# Study questions on a minibinder for a uracil-DNA glycosylase-like protein

The target is a uracil-DNA glycosylase-like domain-containing protein from Legionellales.

Target sequence: MSLSNDQVGVLQAMGIDVWRSNQSTESEYTSEINDSIYRVVHTRCEESGISWMWFLGDSEPTTAELKLLTKIIKAVKLQIIERQCMSLCELQDAQPHVFIALGVAAMQIFLEDSEDMHIGWRGQHDLANRLLVTHPLSDMLDQPVCKKIVWRDLQALQADTLAG

Starting binder, the first incumbent: SNYSEEEARAIRRTVRREGFRMVVNGQYTLDEAVALMEASPQLPEFAGWFRRQMERAAAYHRRKRQ

The structures here are computed models, and the verdicts come from predicted interface quality, not from measured affinity.

## Tryptophan in place of Arg12, aspartate in place of Glu55

Q: Arg12, on the binder's first helix, only grazes the target's Asp126. Glu55, on the third helix, has equally slight contact with the target's Tyr29. Would the mutant carrying both mutations bind the target less well than the incumbent?

A: Yes, far less well, by prediction, so the starting design remains the incumbent. The model offers no trustworthy placement for either new side chain. One likely factor is that tryptophan removes a positive charge near the acidic Asp126, though the mutations are not tested apart.

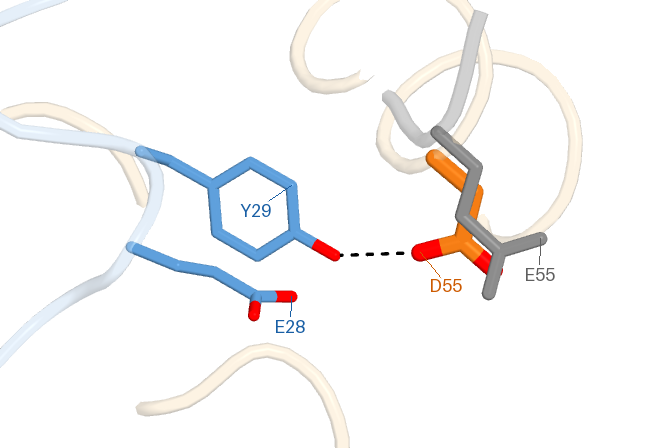
Close-up of aspartate in place of Glu55 (old side chain gray, new one orange), with the target's Glu28 and Tyr29 in blue. Each close-up shows one of several predicted models, with close polar atoms joined by dashes; the text goes by what most predictions agree on, which may be fewer bonds.

## Threonine in place of Val24, proline in place of Glu32

Q: Val24, on helix 1, packs against the target's Ile33 and Cys89, and its backbone hydrogen-bonds to Thr30. Glu32, on helix 2, has no steady contact with the target. Determine whether the double mutant retains, exceeds or falls short of the incumbent's binding.

A: It is predicted to fall far short, and the incumbent stands. No reliable bound arrangement emerges. Threonine is more polar than valine, which may suit Ile33 poorly, but proline fits badly within a helix and could equally be to blame.

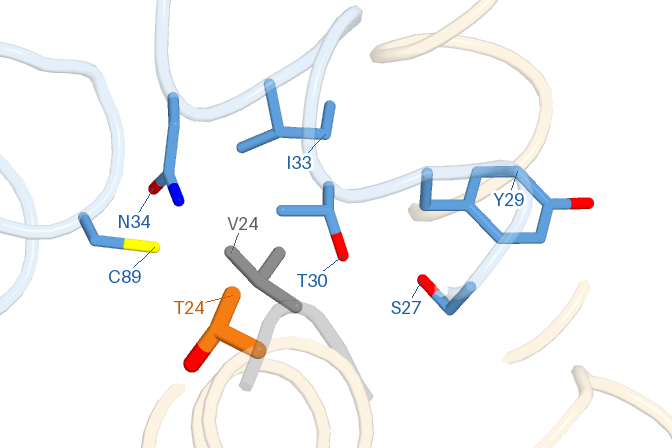
Threonine in place of Val24, laid onto the earlier design's pose, near the target's Thr30, Ile33 and Cys89.

## Lysine in place of Arg12, tyrosine in place of Phe20

Q: Arg12 grazes the target's Asp126. Phe20, also on helix 1, packs on the target's Leu88 and Gln92. After both mutations, does the binder hold the target more or less avidly?

A: Less avidly, it is predicted, and the incumbent is kept. The new contacts cannot be read with confidence. Lysine preserves the positive charge, so the hydroxyl that tyrosine brings toward Leu88 is the likelier problem, though this pair cannot prove it.

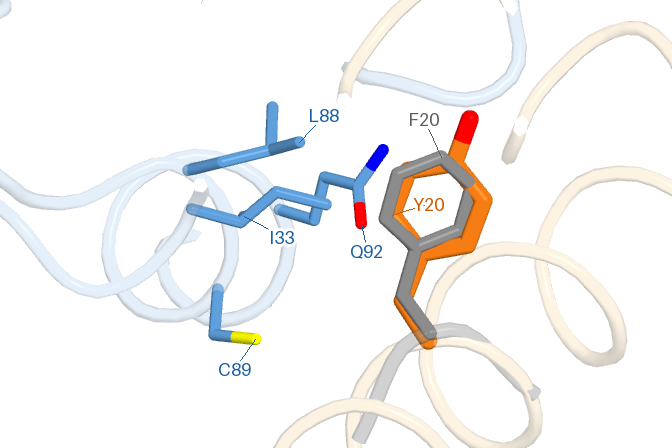
Close-up of tyrosine in place of Phe20, with the target's Ile33, Leu88, Cys89 and Gln92.

## Arginine in place of Val24, arginine in place of Lys64

Q: Val24 packs on the target's Ile33 and Cys89, with a backbone hydrogen bond to Thr30. Lys64, on helix 3, forms a salt bridge with the target's Asp58. Does this mutant bind the target less well than the incumbent?

A: Yes, much less well in the computed ranking, so nothing changes in the incumbent. The model fails to settle on a credible interface. Arginine at 64 keeps its charge, so suspicion falls on the large, charged side chain placed where valine met Ile33 and Cys89.

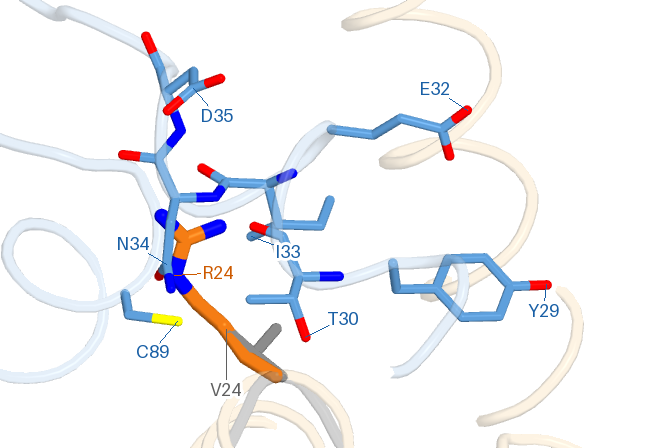
Arginine in place of Val24, laid onto the earlier design's pose, near the target's Thr30, Ile33 and Cys89.

## Glutamate in place of Arg12, tyrosine in place of Arg17

Q: Arg12 lies lightly against the target's Asp126, while Arg17, one helix turn or so further along, packs on the target's Gln92, Asp93 and Gln95. Would the mutant bind the target less well than the incumbent?

A: Yes, far less well, according to the prediction, and the incumbent survives. Neither new residue has a dependable position. Together the mutations strip two positive charges from a helix facing acidic Asp93 and Asp126, and glutamate adds a negative one, which probably repels.

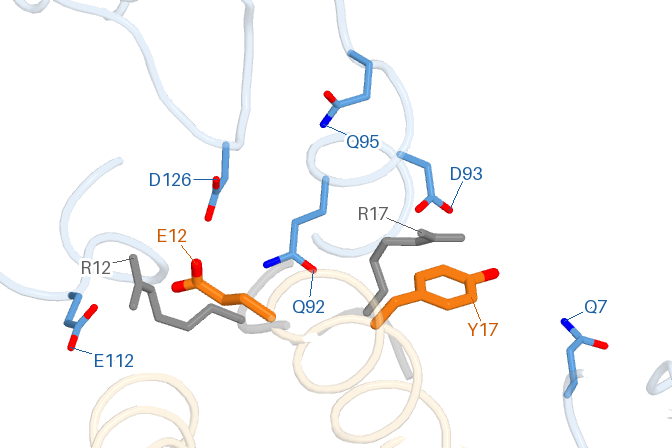
Close-up of tyrosine in place of Arg17 and glutamate in place of Arg12, with the target's Gln92, Asp93, Gln95 and Asp126.

## Alanine in place of Leu30, phenylalanine in place of His61

Q: Leu30, on helix 2, packs on the target's Tyr29. His61, on helix 3, packs on Glu32, Ser36 and Tyr38 of the target, and its side chain hydrogen-bonds to Tyr38 and to the backbone of Glu32. Determine whether the double mutant retains, exceeds or falls short of the incumbent's binding.

A: It falls far short, by prediction, and is not carried forward. Its interface cannot be modelled with confidence. Phenylalanine is aromatic but cannot replace histidine's hydrogen bonds, and alanine offers Tyr29 less bulk. Either loss may matter.

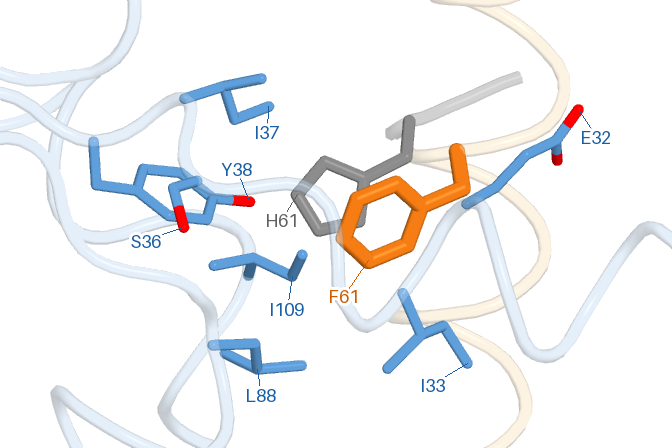
Close-up of phenylalanine in place of His61, with the target's Glu32, Ser36, Tyr38 and Leu88.

## Glutamine in place of Phe20, isoleucine in place of Gln42

Q: Phe20 packs on the target's Leu88 and Gln92. Gln42, in the loop between helices 2 and 3, just touches the target's Ala13. After these mutations, does the binder hold the target more or less avidly?

A: Less avidly, the prediction says, so the incumbent stays. Here the contacts are visible: Gln20 packs on Leu88 and Cys89 and hydrogen-bonds to Gln92, while Ile42 grazes Val10. Elsewhere, the binder's Arg13 loses its hydrogen bond to the backbone of the target's His125. The new polar bond at position 20 perhaps does not repay the lost aromatic surface.

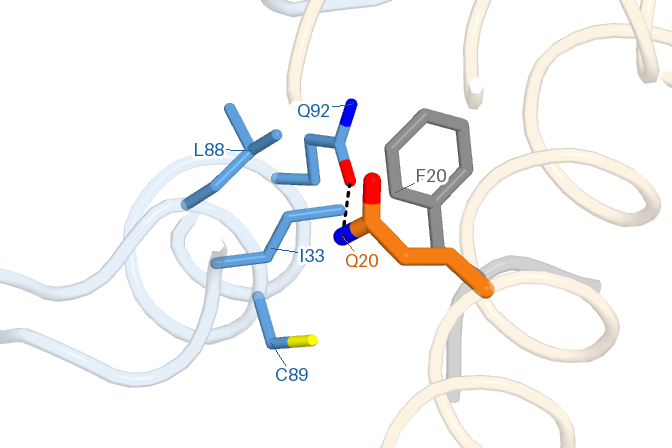
Close-up of glutamine in place of Phe20, with the target's Leu88, Cys89 and Gln92.

## Methionine in place of Arg16, alanine in place of Leu30

Q: Arg16, on helix 1, packs on the target's Gln92 and Phe110 and forms a salt bridge with Asp126. Leu30 packs on the target's Tyr29. Does the mutant bind the target less well than the incumbent?

A: Yes, it is predicted to bind far less well, leaving the incumbent in place. No convincing pose comes out of the model. Methionine has no charge with which to answer Asp126, a plausible cause, but the smaller residue at 30 changes at the same time.

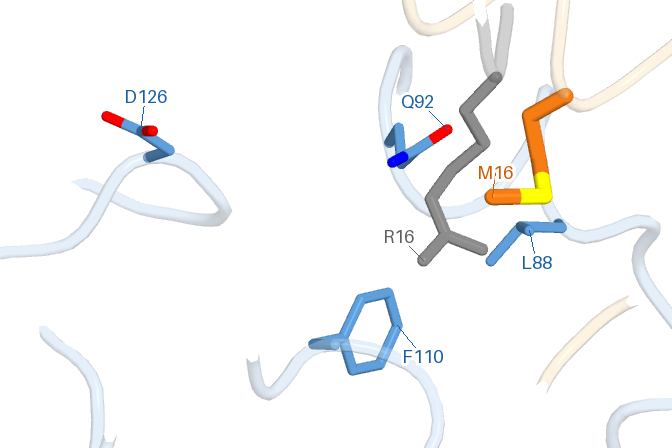
Close-up of methionine in place of Arg16, with the target's Leu88, Gln92, Phe110 and Asp126.

## Methionine in place of Phe20, valine in place of Met54

Q: Phe20 packs on the target's Leu88 and Gln92. Met54, on helix 3, packs on the target's Tyr29. Would the mutant bind the target less well than the incumbent?

A: No, it is predicted to bind better, and it becomes the new incumbent. Met20 still packs on Leu88, and Val54 still packs on Tyr29. The binder's Ala57 gains contact with Ile33, while its Tyr60 loses Gln108. Both positions stay hydrophobic, which fits their surroundings, but the contacts do not show which mutation brings the gain.

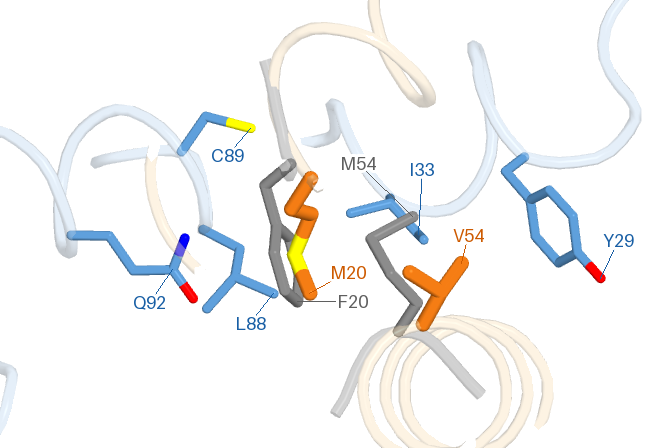
Close-up of methionine in place of Phe20 and valine in place of Met54, with the target's Tyr29, Leu88 and Gln92.

## Isoleucine in place of Val24, glutamine in place of Ala58

Q: In the new incumbent, Val24 packs on the target's Ile33, Asn34 and Cys89 and keeps its backbone hydrogen bond to Thr30. Ala58, on helix 3, packs on the target's Tyr29 and Ile33. Determine whether the double mutant retains, exceeds or falls short of the incumbent's binding.

A: It falls short, by prediction, and the incumbent holds. Both new residues keep their predecessors' packing partners, but the backbone bond from position 24 to Thr30 disappears and the whole pose shifts. The extra bulk at both sites may force that shift.

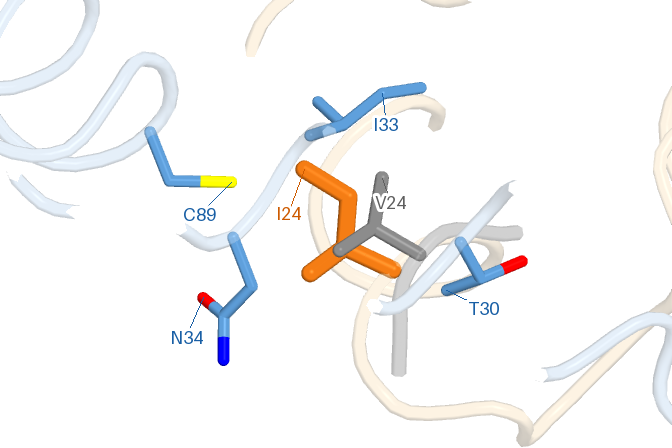
Close-up of isoleucine in place of Val24, with the target's Thr30, Ile33, Asn34 and Cys89.

## Histidine in place of Gln53, phenylalanine in place of Val54

Q: These neighbors sit on helix 3. Gln53 hydrogen-bonds to the target's Glu112, and Val54 packs on the target's Tyr29. After both mutations, does the binder hold the target more or less avidly?

A: Far less avidly, in the computed ranking, so the incumbent is retained. His53 now hydrogen-bonds to Gln92 instead of Glu112, and Phe54 packs on both Tyr29 and Ile33. The binder's Val24 loses its backbone bond to Thr30. Phenylalanine's size may disturb the fit, but with contacts gained as well as lost, the size of the drop is not fully explained.

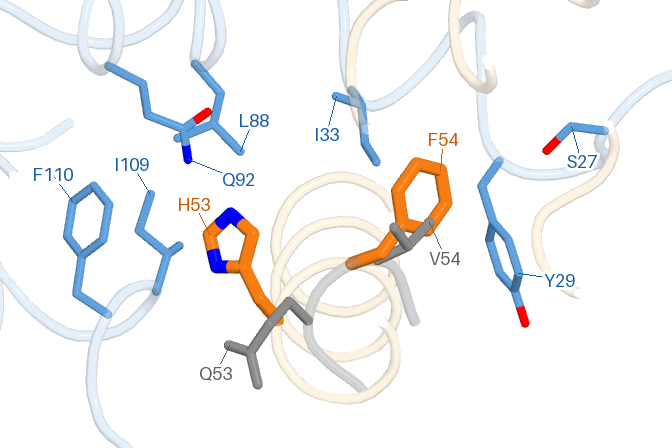
Close-up of phenylalanine in place of Val54 and histidine in place of Gln53, with the target's Tyr29, Ile33 and Gln92.

## Serine in place of Val24, lysine in place of Arg65

Q: Val24 packs on the target's Ile33, Asn34 and Cys89, with its backbone bonded to Thr30. Arg65, near the end of helix 3, packs on the target's Glu32, forms a salt bridge with Asp35, and hydrogen-bonds through its side chain to the backbone of Ser31. Does the mutant bind the target less well than the incumbent?

A: Yes, far less well, as predicted, and the incumbent continues. The model gives no usable picture of the new contacts. Lysine retains the charge at 65, so serine, smaller and more polar than valine, is the likelier weak point, though not a proven one.

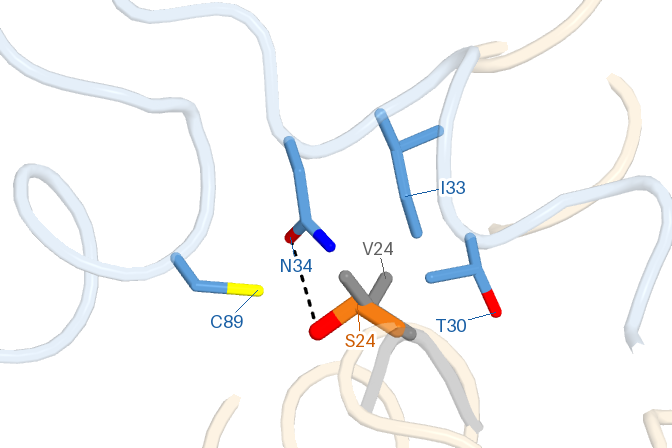
Close-up of serine in place of Val24, with the target's Thr30, Ile33, Asn34 and Cys89.

## Glutamine in place of Val23, isoleucine in place of His61

Q: Val23, on helix 1, packs on the target's Tyr29. His61 packs on the target's Glu32, Ile33, Ile37, Tyr38 and Leu88 and hydrogen-bonds to Tyr38. Would the mutant bind the target less well than the incumbent?

A: Yes, much less well, the prediction suggests, and the incumbent is unchanged. The bound pose is too uncertain to interpret. Isoleucine cannot supply histidine's hydrogen bond, one probable cost, while the polar glutamine facing Tyr29 may add another.

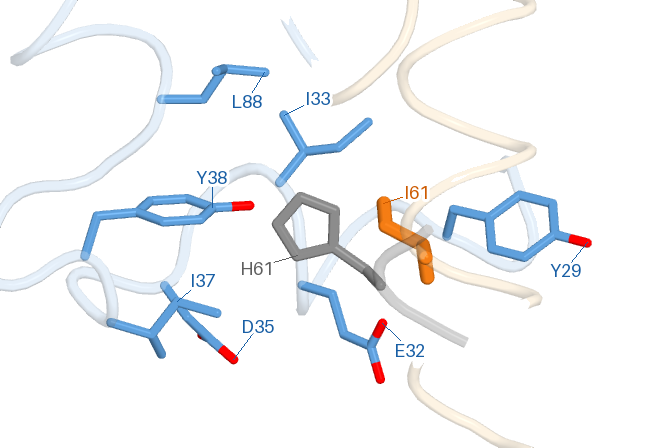
Close-up of isoleucine in place of His61, with the target's Glu32, Ile33, Tyr38 and Leu88.

## Glycine in place of Asn25, asparagine in place of Gln27

Q: Both residues lie where helix 1 gives way to a loop, and both are peripheral: Asn25 skims the target's Ser24, and Gln27 skims Arg20. Determine whether the double mutant retains, exceeds or falls short of the incumbent's binding.

A: It is predicted to fall short, so the incumbent remains. Gly25 brushes Thr30, and Asn27 has no steady partner. The pose also shifts, and the binder's Thr14 and Val15 lose their packing on the target's Val10. The direct contacts are too slight to explain the result.

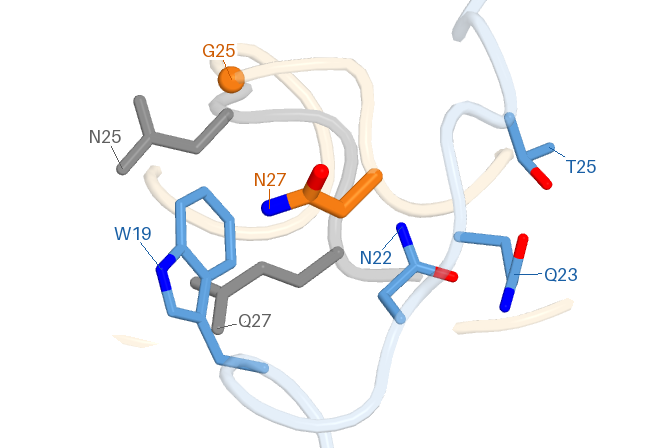
Close-up of asparagine in place of Gln27 and glycine in place of Asn25, with the target's Trp19, Asn22, Gln23 and Thr25.

## Leucine in place of Val15, phenylalanine in place of Met20

Q: Val15, on helix 1, packs on the target's Val10, and Met20 packs on the target's Leu88. After both mutations, does the binder hold the target more or less avidly?

A: Far more avidly, it is predicted, and this mutant becomes the incumbent. Phe20 packs on Leu88 and Gln92, whereas Leu15 has no steady target contact. The binder's Arg9 and Arg12 gain packing on Asp126. Phenylalanine's broader aromatic surface may help, but the share owed to Leu15 is unknown.

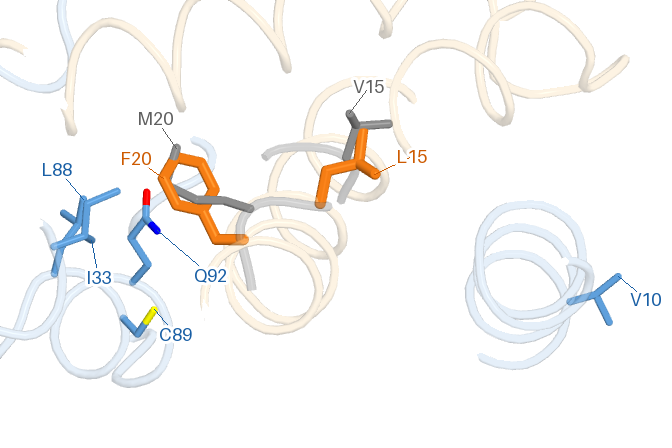
Close-up of phenylalanine in place of Met20 and leucine in place of Val15, with the target's Val10, Leu88 and Gln92.

## Glutamate in place of Arg16, asparagine in place of Val23

Q: Arg16 now packs on the target's Gln92, Asp126 and Leu127, hydrogen-bonds to Gln92, and forms a salt bridge with Asp126. Val23 packs on the target's Tyr29, and its backbone bonds to Ser27. Does the mutant bind the target less well than the incumbent?

A: Yes, far less well, by prediction, and the incumbent is kept. No pose can be trusted. Glutamate reverses the charge opposite Asp126, so repulsion is a likely contributor, alongside whatever asparagine costs at Tyr29.

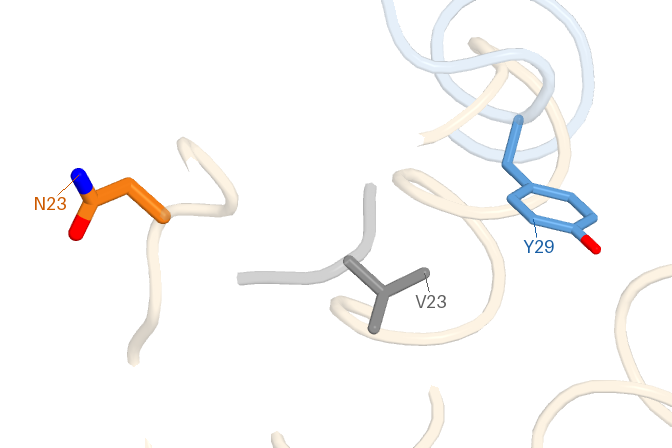
Asparagine in place of Val23, laid onto the earlier design's pose, near the target's Tyr29.

## Glutamate in place of Val24, arginine in place of Leu36

Q: Val24 packs on the target's Ile33 and Cys89, and its backbone bonds to both Ser27 and Thr30. Leu36, on helix 2, has only light contact with the target's Gly15 and Ile16. Would the mutant bind the target less well than the incumbent?

A: Yes, far less well, the model predicts, so the incumbent stays put. The interface is not resolved with any confidence. Each mutation puts a charge where a hydrophobic side chain was, and the one facing Ile33 probably costs more, given Val24's closer contacts.

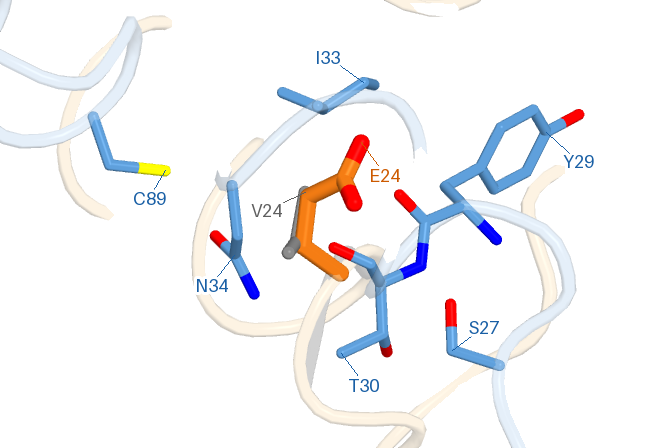
Glutamate in place of Val24, laid onto the earlier design's pose, near the target's Ser27, Thr30, Ile33 and Cys89.

## Glutamate in place of Tyr28, aspartate in place of Leu30

Q: Tyr28, in the loop after helix 1, lightly touches the target's stretch from Ile16 to Arg20. Leu30 packs on the target's Tyr29. Determine whether the double mutant retains, exceeds or falls short of the incumbent's binding.

A: It falls far short, by prediction, and is set aside. The model finds no dependable arrangement. Aspartate is small and charged, a poor match for leucine's packing on Tyr29, but the loss of Tyr28 may contribute too.

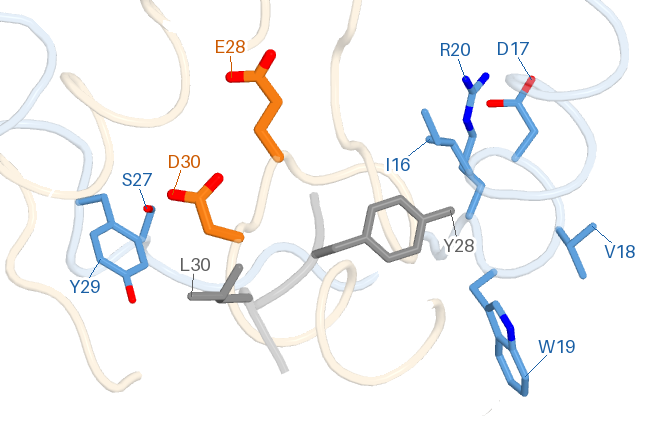
Glutamate in place of Tyr28 and aspartate in place of Leu30, laid onto the earlier design's pose, near the target's Asp17, Trp19 and Tyr29.

## Tyrosine in place of Phe20, serine in place of Lys64

Q: Phe20 packs on the target's Leu88 and Gln92. Lys64 packs on the target's Asp58 and forms a salt bridge with it. After both mutations, does the binder hold the target more or less avidly?

A: Far less avidly, it is predicted, and the incumbent is retained. Its replacement contacts cannot be assigned reliably. Serine has no charge to pair with Asp58, and tyrosine adds a polar group near Leu88; either could be responsible.

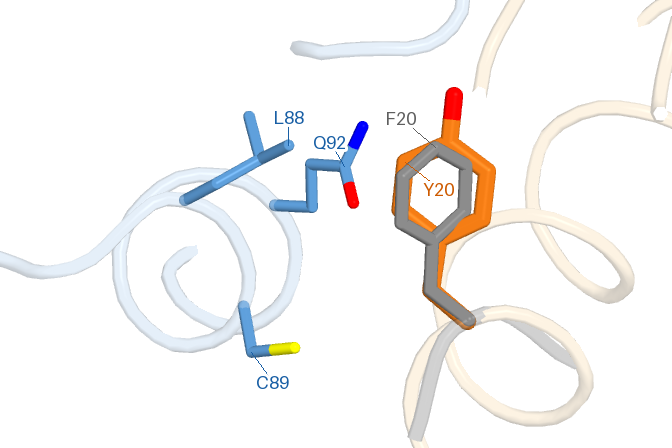
Close-up of tyrosine in place of Phe20, with the target's Leu88, Cys89 and Gln92.

## The overall best

The best design is the one that gains Leu15 and Phe20 on top of Val54. It is predicted to be far better than the start, from which it differs only at positions 15 and 54, since position 20 has returned to phenylalanine.

Final binder: SNYSEEEARAIRRTLRREGFRMVVNGQYTLDEAVALMEASPQLPEFAGWFRRQVERAAAYHRRKRQ

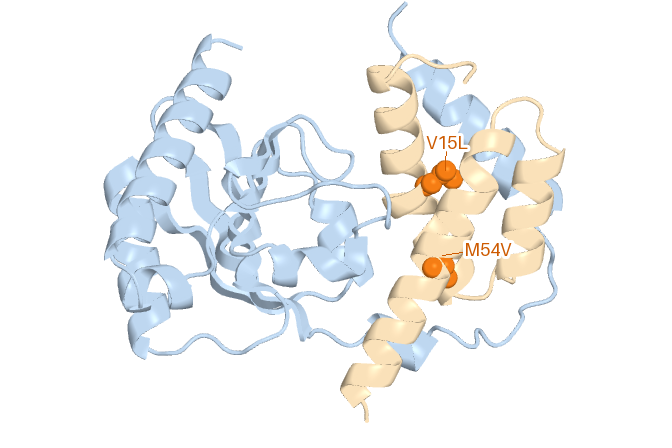
The whole final complex, target pale blue and binder pale orange, with the side chains that differ from the start as orange spheres.

## What this target wants from a binder

The predictions favor a hydrophobic core ringed by positive charge. At the core, position 24 favors valine: threonine, serine, arginine, glutamate and even isoleucine all rank lower, though each arrives with a partner mutation. Position 20 favors a hydrophobic side chain beside the target's Leu88. Phenylalanine and methionine both appear in successful designs, while mutants with tyrosine or glutamine there rank lower.

Around the target's Tyr29, the predictions favor Val23, Leu30 and Val54. Polar replacements at 23, alanine or aspartate at 30, and phenylalanine at 54 all occur in weaker-ranked mutants. His61 appears valuable for combining packing with a hydrogen bond to the target's Tyr38, which neither phenylalanine nor isoleucine can supply.

Along helix 1, arginines at 9, 12, 13, 16, 17 and 21 face a surface containing the target's Gln92, Asp93 and Asp126. The predictions favor keeping positive charge here; mutants that remove or reverse it at 12, 16 or 17 rank far lower. On helix 3, Arg52, Arg62 and Lys64 pair with the target's Glu112, Glu32 and Asp58, so positive charge looks suitable there too, although arginine at 64 has been tried only beside a disruptive-looking change at 24.

What to avoid, then, is charge or added polarity against Ile33, Leu88 and Tyr29, and negative charge facing Asp93 and Asp126. Leu15 and Val54 accompany the overall gain, but their separate effects remain untested.